# Binding an acidic helix and an exposed tyrosine on a bacterial dehydratase

A surface that mixes carboxylates with an exposed aromatic ring poses two problems for a binder. Charged and polar groups need partners to make up for the water they lose, while the ring needs a cover of complementary shape. The site studied here, on 4a-hydroxytetrahydrobiopterin dehydratase from Pseudomonadota, presented both: an acidic helix led into a tyrosine-bearing loop beside largely polar strands.

Target sequence: MSTLSTPHPARPLADWLHVHCQHLGEGHAWSVDEIEAQLDEFEYWSVEFDAKGERALTLWRQYAFANFEGVKLAVHAITHLADDEDHHPEVTFSYNRVKVRWNTHSASGITDNDWACAAKLDDALKHIG

Starting minibinder, 63 residues: GPSKVVNRRDLQDLQDRFPDVELDVEPNGGGLWAVSAADPEKLSAVLRALRRFRREVRRAALQ

Predicted structure:
């Protein structure tokens, strides 16, 4: 019998655009080493770890815009994506920036769902300035 | 263009290790900095390189 979970190899950001979120429970959270490797393909994203550096808490990025019109468009895109995937981020925004935080609570960590949503959001927002 | 929010240590390492890449740096509050570049592909390359450097240092420290 192999390990309880299959290793998660890093993939280019574009490969995630066709991945749909699904319920992922305990055992699906990515390891620290896997997360670090995947972040090479997600250069503008960061991961917040717990105080000991042992557990990933959130996958996050801040987007900057020229003004609130861009912010409004980004927030609409985020809510549309969350509704389509049934996977919901924490979002903070102000006049000219939006910070998005993804996490898979049911897995107590970062899963395929979080990477897929991060990639789709980057794709959706790439032309908003 | 796109930007990356980094802490003070990462900003220092970016400036020290990639002096030939012109980076635009703005305060982001809370001891954090927003870093961008006129050429997004160059920014992406240096961010990836910094991450590889961090991994190499971490692995050396564990040996």
């Amino acid at each position: 019998m192999s390990t309880l979970s299959t290793p998660h190899p890093a993939r280019p950001l574009a490969d995630w655009l066709h991945v749909h979120c699904q319920h992922l429970g305990e055992g699906h959270a990515w390891s620290v080493d896997e997360i670090e490797a995947q972040l090479d393909e997600f250069e503008y994203w960061s991961v917040e770890f717990d105080a000991k550096g042992e557990r990933a808490l959130t996958l996050w990025r801040q987007y900057a815009f020229a003004n609130f019109e861009g912010v409004k468009l980004a927030v609409h895109a985020i809510t549309h994506l969350a509704d389509d995937e049934d996977h919901h981020p924490e979002v903070t925004f102000s006049y000219n920036r939006v910070k998005v935080r993804w996490n898979t609570h049911s897995a107590s960590g970062i899963t395929d769902n979080d990477w897929a949503c991060a990639a789709k959001l980057d794709d959706a927002l790439k032309h908003i300035g | 263009g796109p930007s990356k929010v980094v802490n003070r240590r990462d900003l220092q390492d970016l400036q020290d290790r990639f002096p030939d890449v012109e980076l635009d740096v703005e305060p982001n509050g809370g001891g954090l900095w927003a870093v961008s570049a006129a050429d997004p592909e160059k920014l992406s390359a240096v961010l990836r390189a910094l991450r590889r450097f961090r991994r190499e240092v971490r692995r050396a420290a564990l040996q």

Nothing was measured in a laboratory: the structures were computed, and each effect was judged from the predicted interface.

At the start, the binder's second helix faced target Glu36, Asp40, Glu43 and Tyr44. Its first strand lay against target residues 43 to 46, and its second reached target Gln62 and Arg97. Each mutant was compared with the parent, meaning the best design up to that point, and a replacement was carried forward only if it improved on that parent.

## 1. R52H

R52H, in the binder's second helix, was predicted to destabilize the complex and was not kept. Arg52 had no steady partner on the target, and the mutant could not be placed with confidence, so contacts did not explain the result. Losing a positive charge near an acidic surface may have contributed.

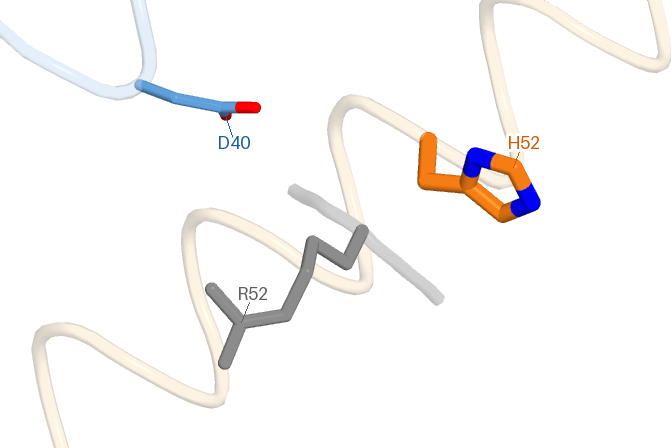
R52H near target Asp40, with the old side chain in gray, the new one in orange and the target in blue. Here and below, any dashes link polar atoms that lie close in one sampled model; a bond that most other predictions lack is treated as absent in the text.

## 2. L32E

In the third strand, L32E was predicted to stabilize the complex, and this mutant became the parent. Leu32 had made no lasting contact, and Glu32 only grazed target Trp60. Elsewhere, binder Arg58 gained a salt bridge to target Glu36. The benefit may have been indirect, since the glutamate's own contact hardly accounted for it.

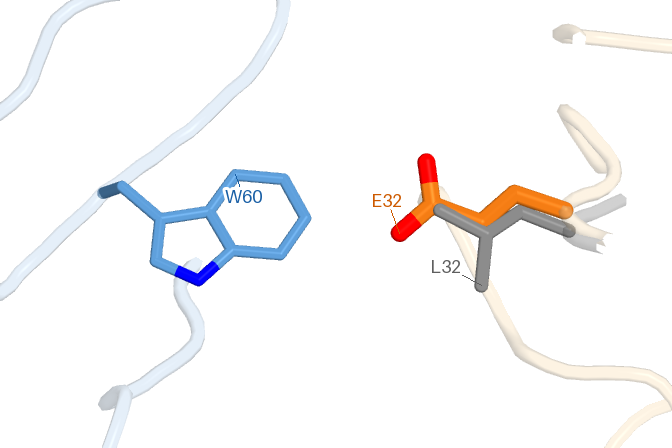
L32E beside target Trp60.

## 3. L43Y

A large predicted destabilization followed L43Y in the second helix, so leucine stayed. Leu43 had rested against target Tyr44, whereas the mutant had no reliable binding position. The longer, rigid tyrosine with its polar hydroxyl probably could not fit where the leucine met the ring.

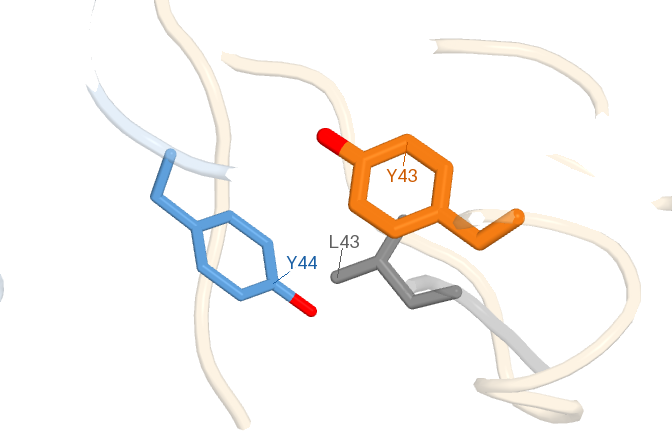
L43Y with target Tyr44.

## 4. K4V

The first-strand replacement K4V was predicted to destabilize the complex severely and was discarded. Lys4 had lain against target Tyr44 and formed hydrogen bonds to target Ser46 and the backbone of Glu43 and Trp45. No dependable arrangement emerged with valine. Although valine suits a strand, it lacks the reach and the amino group that presumably tied lysine into this loop.

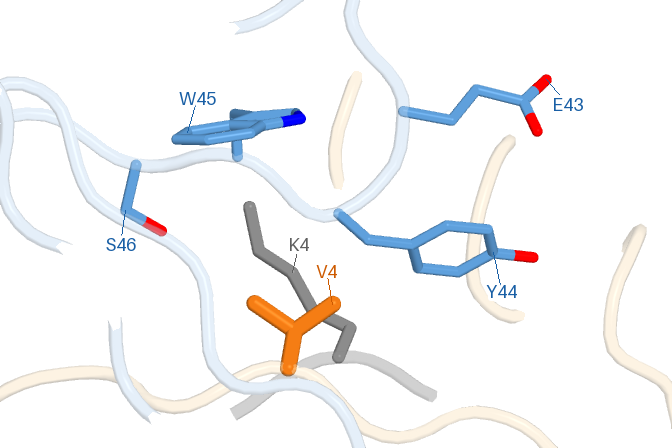
K4V among target Glu43, Tyr44, Trp45 and Ser46.

## 5. R58Y

Toward the end of the second helix, R58Y was predicted to destabilize the complex, leaving the parent unchanged. Arg58 had formed a salt bridge with target Glu36, and Tyr58 found no regular partner. The cost could have come from losing that particular ion pair or from losing positive charge in general.

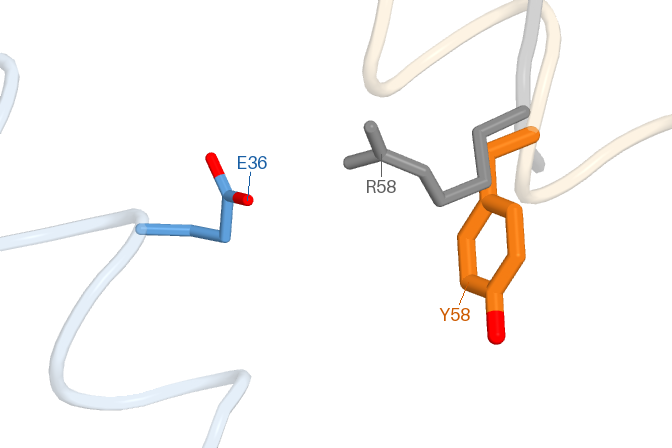
R58Y with target Glu36.

## 6. R58K

R58K left the predicted stability about the same, and arginine was retained. Lys58 also failed to hold the bridge to target Glu36, while packing against target Glu43 passed from binder Ser44 to Arg48. Both lysine and tyrosine lost the bridge, but only tyrosine was penalized, which suggested that charge mattered more here than a fixed ion pair.

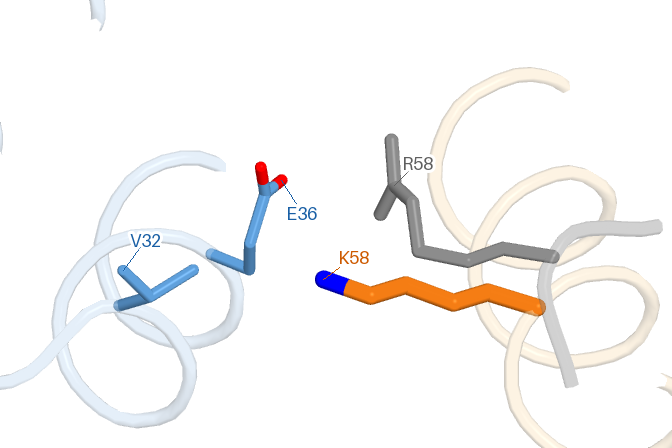
R58K near target Val32 and Glu36.

## 7. N28D

The second-strand replacement N28D was predicted to destabilize the complex and was dropped. Asn28 had hydrogen-bonded to target Gln62 and Arg97. Asp28 kept the bond to Gln62 and formed a salt bridge with Arg97, and binder Arg59 gained another with target Asp33. These apparently favorable contacts did not explain the outcome. Desolvating a carboxylate, or adding negative charge near an acidic site, may have outweighed them.

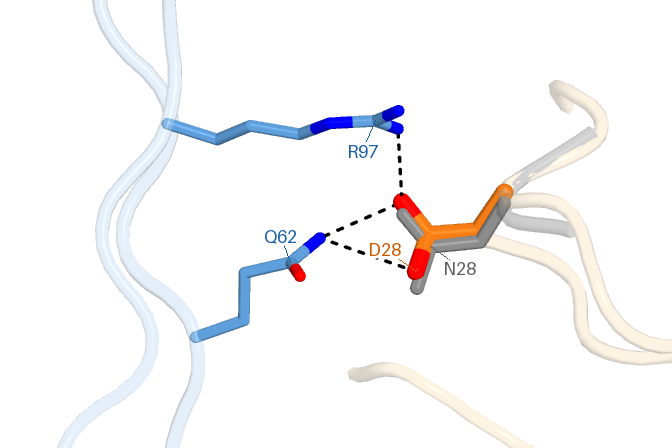
N28D with target Gln62 and Arg97.

## 8. R51Y

R51Y, midway along the second helix, was strongly destabilizing in the prediction and was not adopted. Arg51 had paired with target Glu36 and Asp40, hydrogen-bonded to the backbone of Glu36 and leaned on Leu39. The mutant's placement was uncertain. A neutral phenol probably could not stand in for a charged group that donates hydrogen bonds in several directions.

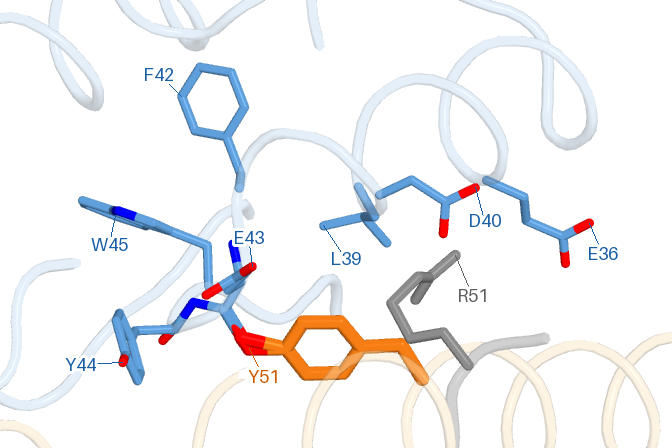
R51Y with target Glu36, Leu39, Asp40 and the loop from Phe42 to Trp45.

## 9. L47F

One helical turn earlier, L47F was predicted to destabilize the complex greatly, and the parent stood. Leu47 had fitted against target Glu43 and Tyr44, but Phe47 held no steady contact. Binder Lys4 lost its hydrogen bond to target Ser46, binder Pro40 its backbone bond to Tyr44, and binder Arg51 its bridge to Glu36. New contacts, including a salt bridge from binder Glu32 to target Lys99, did not compensate. The ring was probably too bulky for the leucine's place.

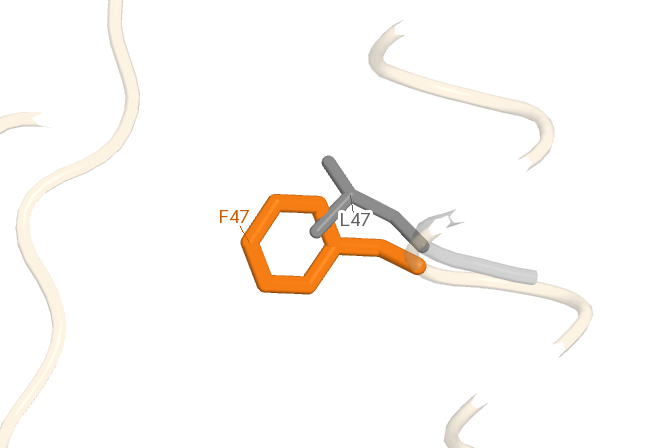
L47F, with the old binder laid onto the new pose and no target residue near enough to draw.

## 10. S44R

Also in the second helix, S44R was predicted to stabilize the complex and joined L32E in the parent. Ser44 had touched and hydrogen-bonded to target Glu43, whereas Arg44 lay against both Glu43 and Tyr44. The gain came despite the loss of binder Pro40's backbone bond to target Tyr44 and binder Arg58's bridge to target Glu36. The longer side chain plausibly covered more of the loop, and its charge may have helped even without a salt bridge.

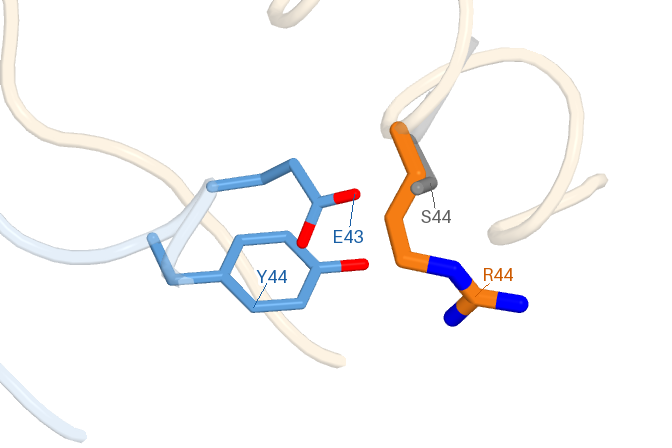
S44R beside target Glu43 and Tyr44.

## 11. P2H

In the binder's N-terminal loop, P2H lowered the predicted stability of the complex and was set aside. Histidine lay against target Tyr44 as proline had, and the backbone of binder Gly1 gained a hydrogen bond to target Arg61. The contacts thus offered no explanation, although proline's rigidity may have helped to order the terminus.

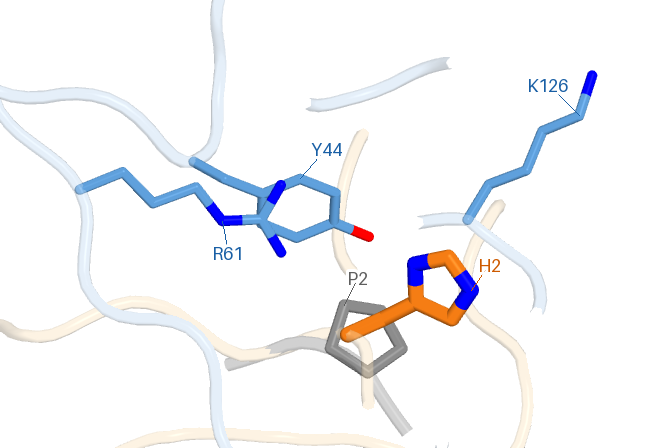
P2H with target Tyr44, Arg61 and Lys126.

## 12. P2R

At the same position, P2R was predicted to destabilize the complex sharply, so proline remained. Arg2 also preserved the contact with target Tyr44. That two different side chains reached the ring yet fared worse pointed to proline's compact shape or backbone restraint, although the size of this penalty went unexplained.

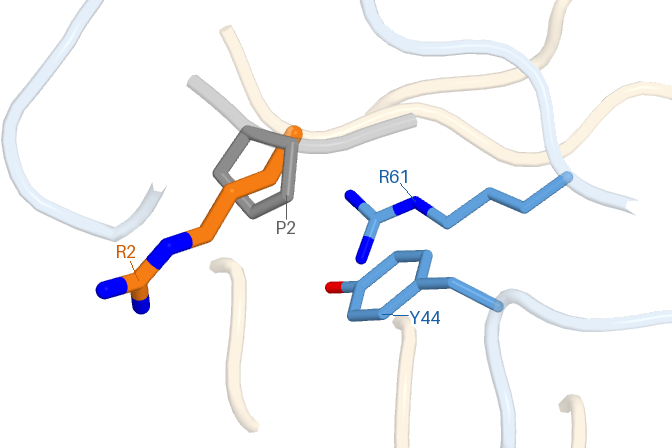
P2R with target Tyr44 and Arg61.

## 13. R51W

The second-helix mutant R51W showed a large predicted destabilization and was rejected. Trp51 kept the arginine's contact with target Leu39 but lost its salt bridge to Glu36. Together with R51Y, this implied that aromatic bulk could not replace charge and hydrogen bonding at this position.

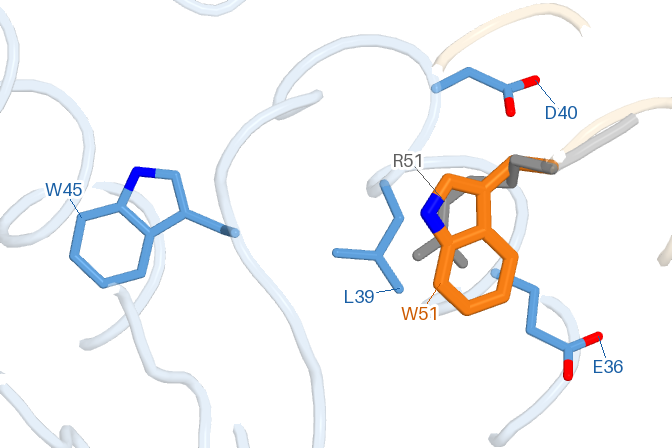
R51W among target Glu36, Leu39, Asp40 and Trp45.

## 14. S3N

S3N, just before the first strand, was predicted to stabilize the complex and was carried forward. Ser3 had only brushed the target. Asn3 bonded through its backbone to target Arg61, rested on target Ala64 and hydrogen-bonded to that residue's backbone.

Other contacts adjusted. Binder Lys4 exchanged its bonds to the backbone of target Glu43 and Trp45 for one to that of Tyr44. Binder Val5 traded target Trp60 for Ala64, and binder Asn28 gained a bond to the backbone of target Asn96. The amide probably helped to fasten the N-terminal segment against the target's strand.

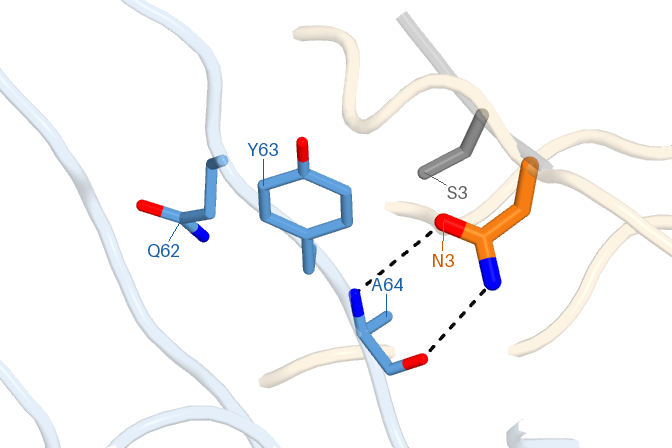
S3N beside target Gln62, Tyr63 and Ala64.

## 15. R59L

Near the end of the second helix, R59L was predicted to destabilize the complex markedly and was not retained. Arg59 had formed salt bridges with target Asp33 and Glu36, and the mutant gave no trustworthy binding geometry. Leucine presumably had nothing to offer these carboxylates.

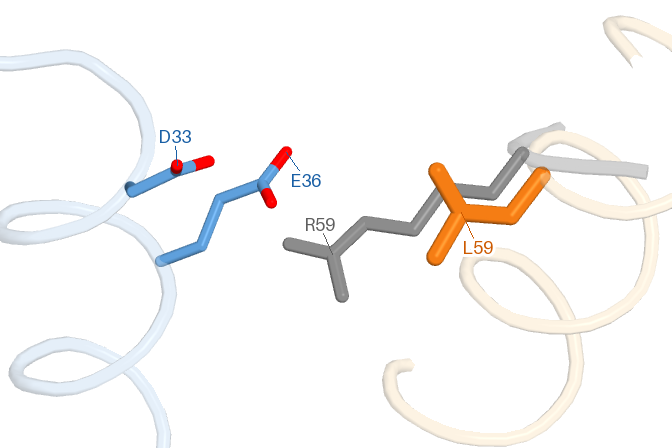
R59L near target Asp33 and Glu36, with the mutant laid onto the parent's pose.

## 16. R44Y

With R44Y in the second helix, the predicted stability fell steeply, and arginine was kept. Arg44 had covered target Glu43 and Tyr44, while the mutant could not be positioned reliably. Since serine had been tolerated here, loss of charge seemed an incomplete explanation, and the rigid ring may have crowded the loop.

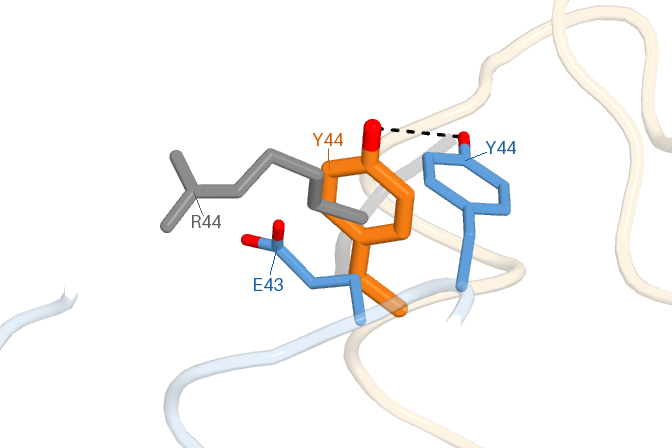
R44Y with target Glu43 and Tyr44.

## 17. L47F in a different parent

Made in the parent carrying S44R and S3N, L47F was again predicted to destabilize the complex strongly and was discarded. The leucine's contacts with target Glu43 and Tyr44 vanished, and the binder shifted. Binder Lys4, Val5 and Asn28 picked up contacts with target Trp45, Trp60 and Arg97, respectively, but binder Asn3 lost its hold on Arg61 and Ala64. A large penalty in both parents supported a steric limit at position 47.

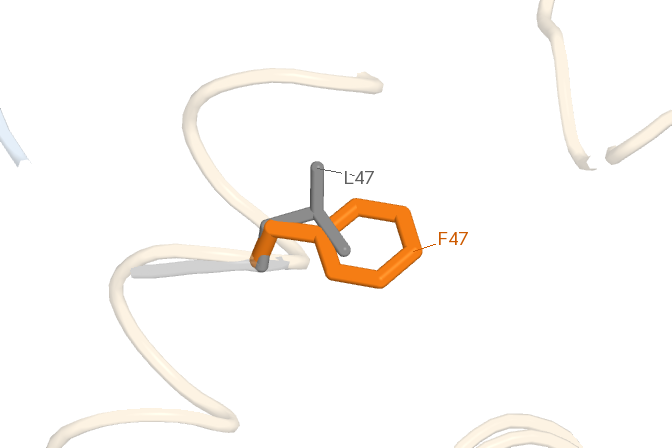
L47F, with the old binder superimposed on the new pose and no target residue within drawing range.

## The resulting design and the demands of the site

The best design was mutant 14, which combined L32E, S44R and S3N. Its complex was predicted to be far more stable than the starting one, and its interface was modelled with confidence.

Final sequence: GPNKVVNRRDLQDLQDRFPDVELDVEPNGGGEWAVSAADPEKLRAVLRALRRFRREVRRAALQ

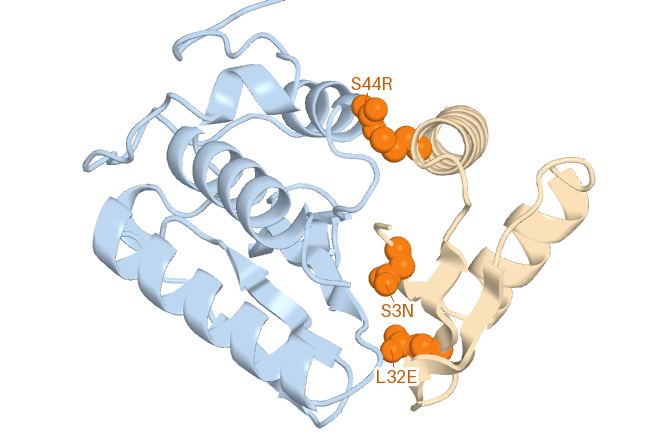
The whole final complex, with the target in pale blue, the binder in pale orange and the side chains changed by S3N, L32E and S44R as orange spheres.

The predictions favored a closely fitted, nonaromatic cover for target Glu43 and Tyr44. On the binder, this meant proline at position 2, leucines at 43 and 47, a flexible arginine at 44, and a lysine at 4 that could both pack and hydrogen-bond. Against the target's strands and Arg97, they favored neutral amides at binder positions 3 and 28. Glutamate was preferred to leucine at 32 and hydrogen-bonded to target Gln62 in the final model.

Along the acidic helix bearing target Asp33, Glu36 and Asp40, the predictions favored a positively charged binder face. Replacing Arg51 or Arg59 cost the most, arginine was preferred to histidine at 52, and position 58 accepted either arginine or lysine. Binder Arg48 and Arg55 also formed salt bridges but were not varied. The changes to avoid, by these predictions, were removing positive charge from that face, placing an acid at 28, giving up Pro2 or the reach of Lys4, and introducing aromatic rings at 43, 44, 47 or 51.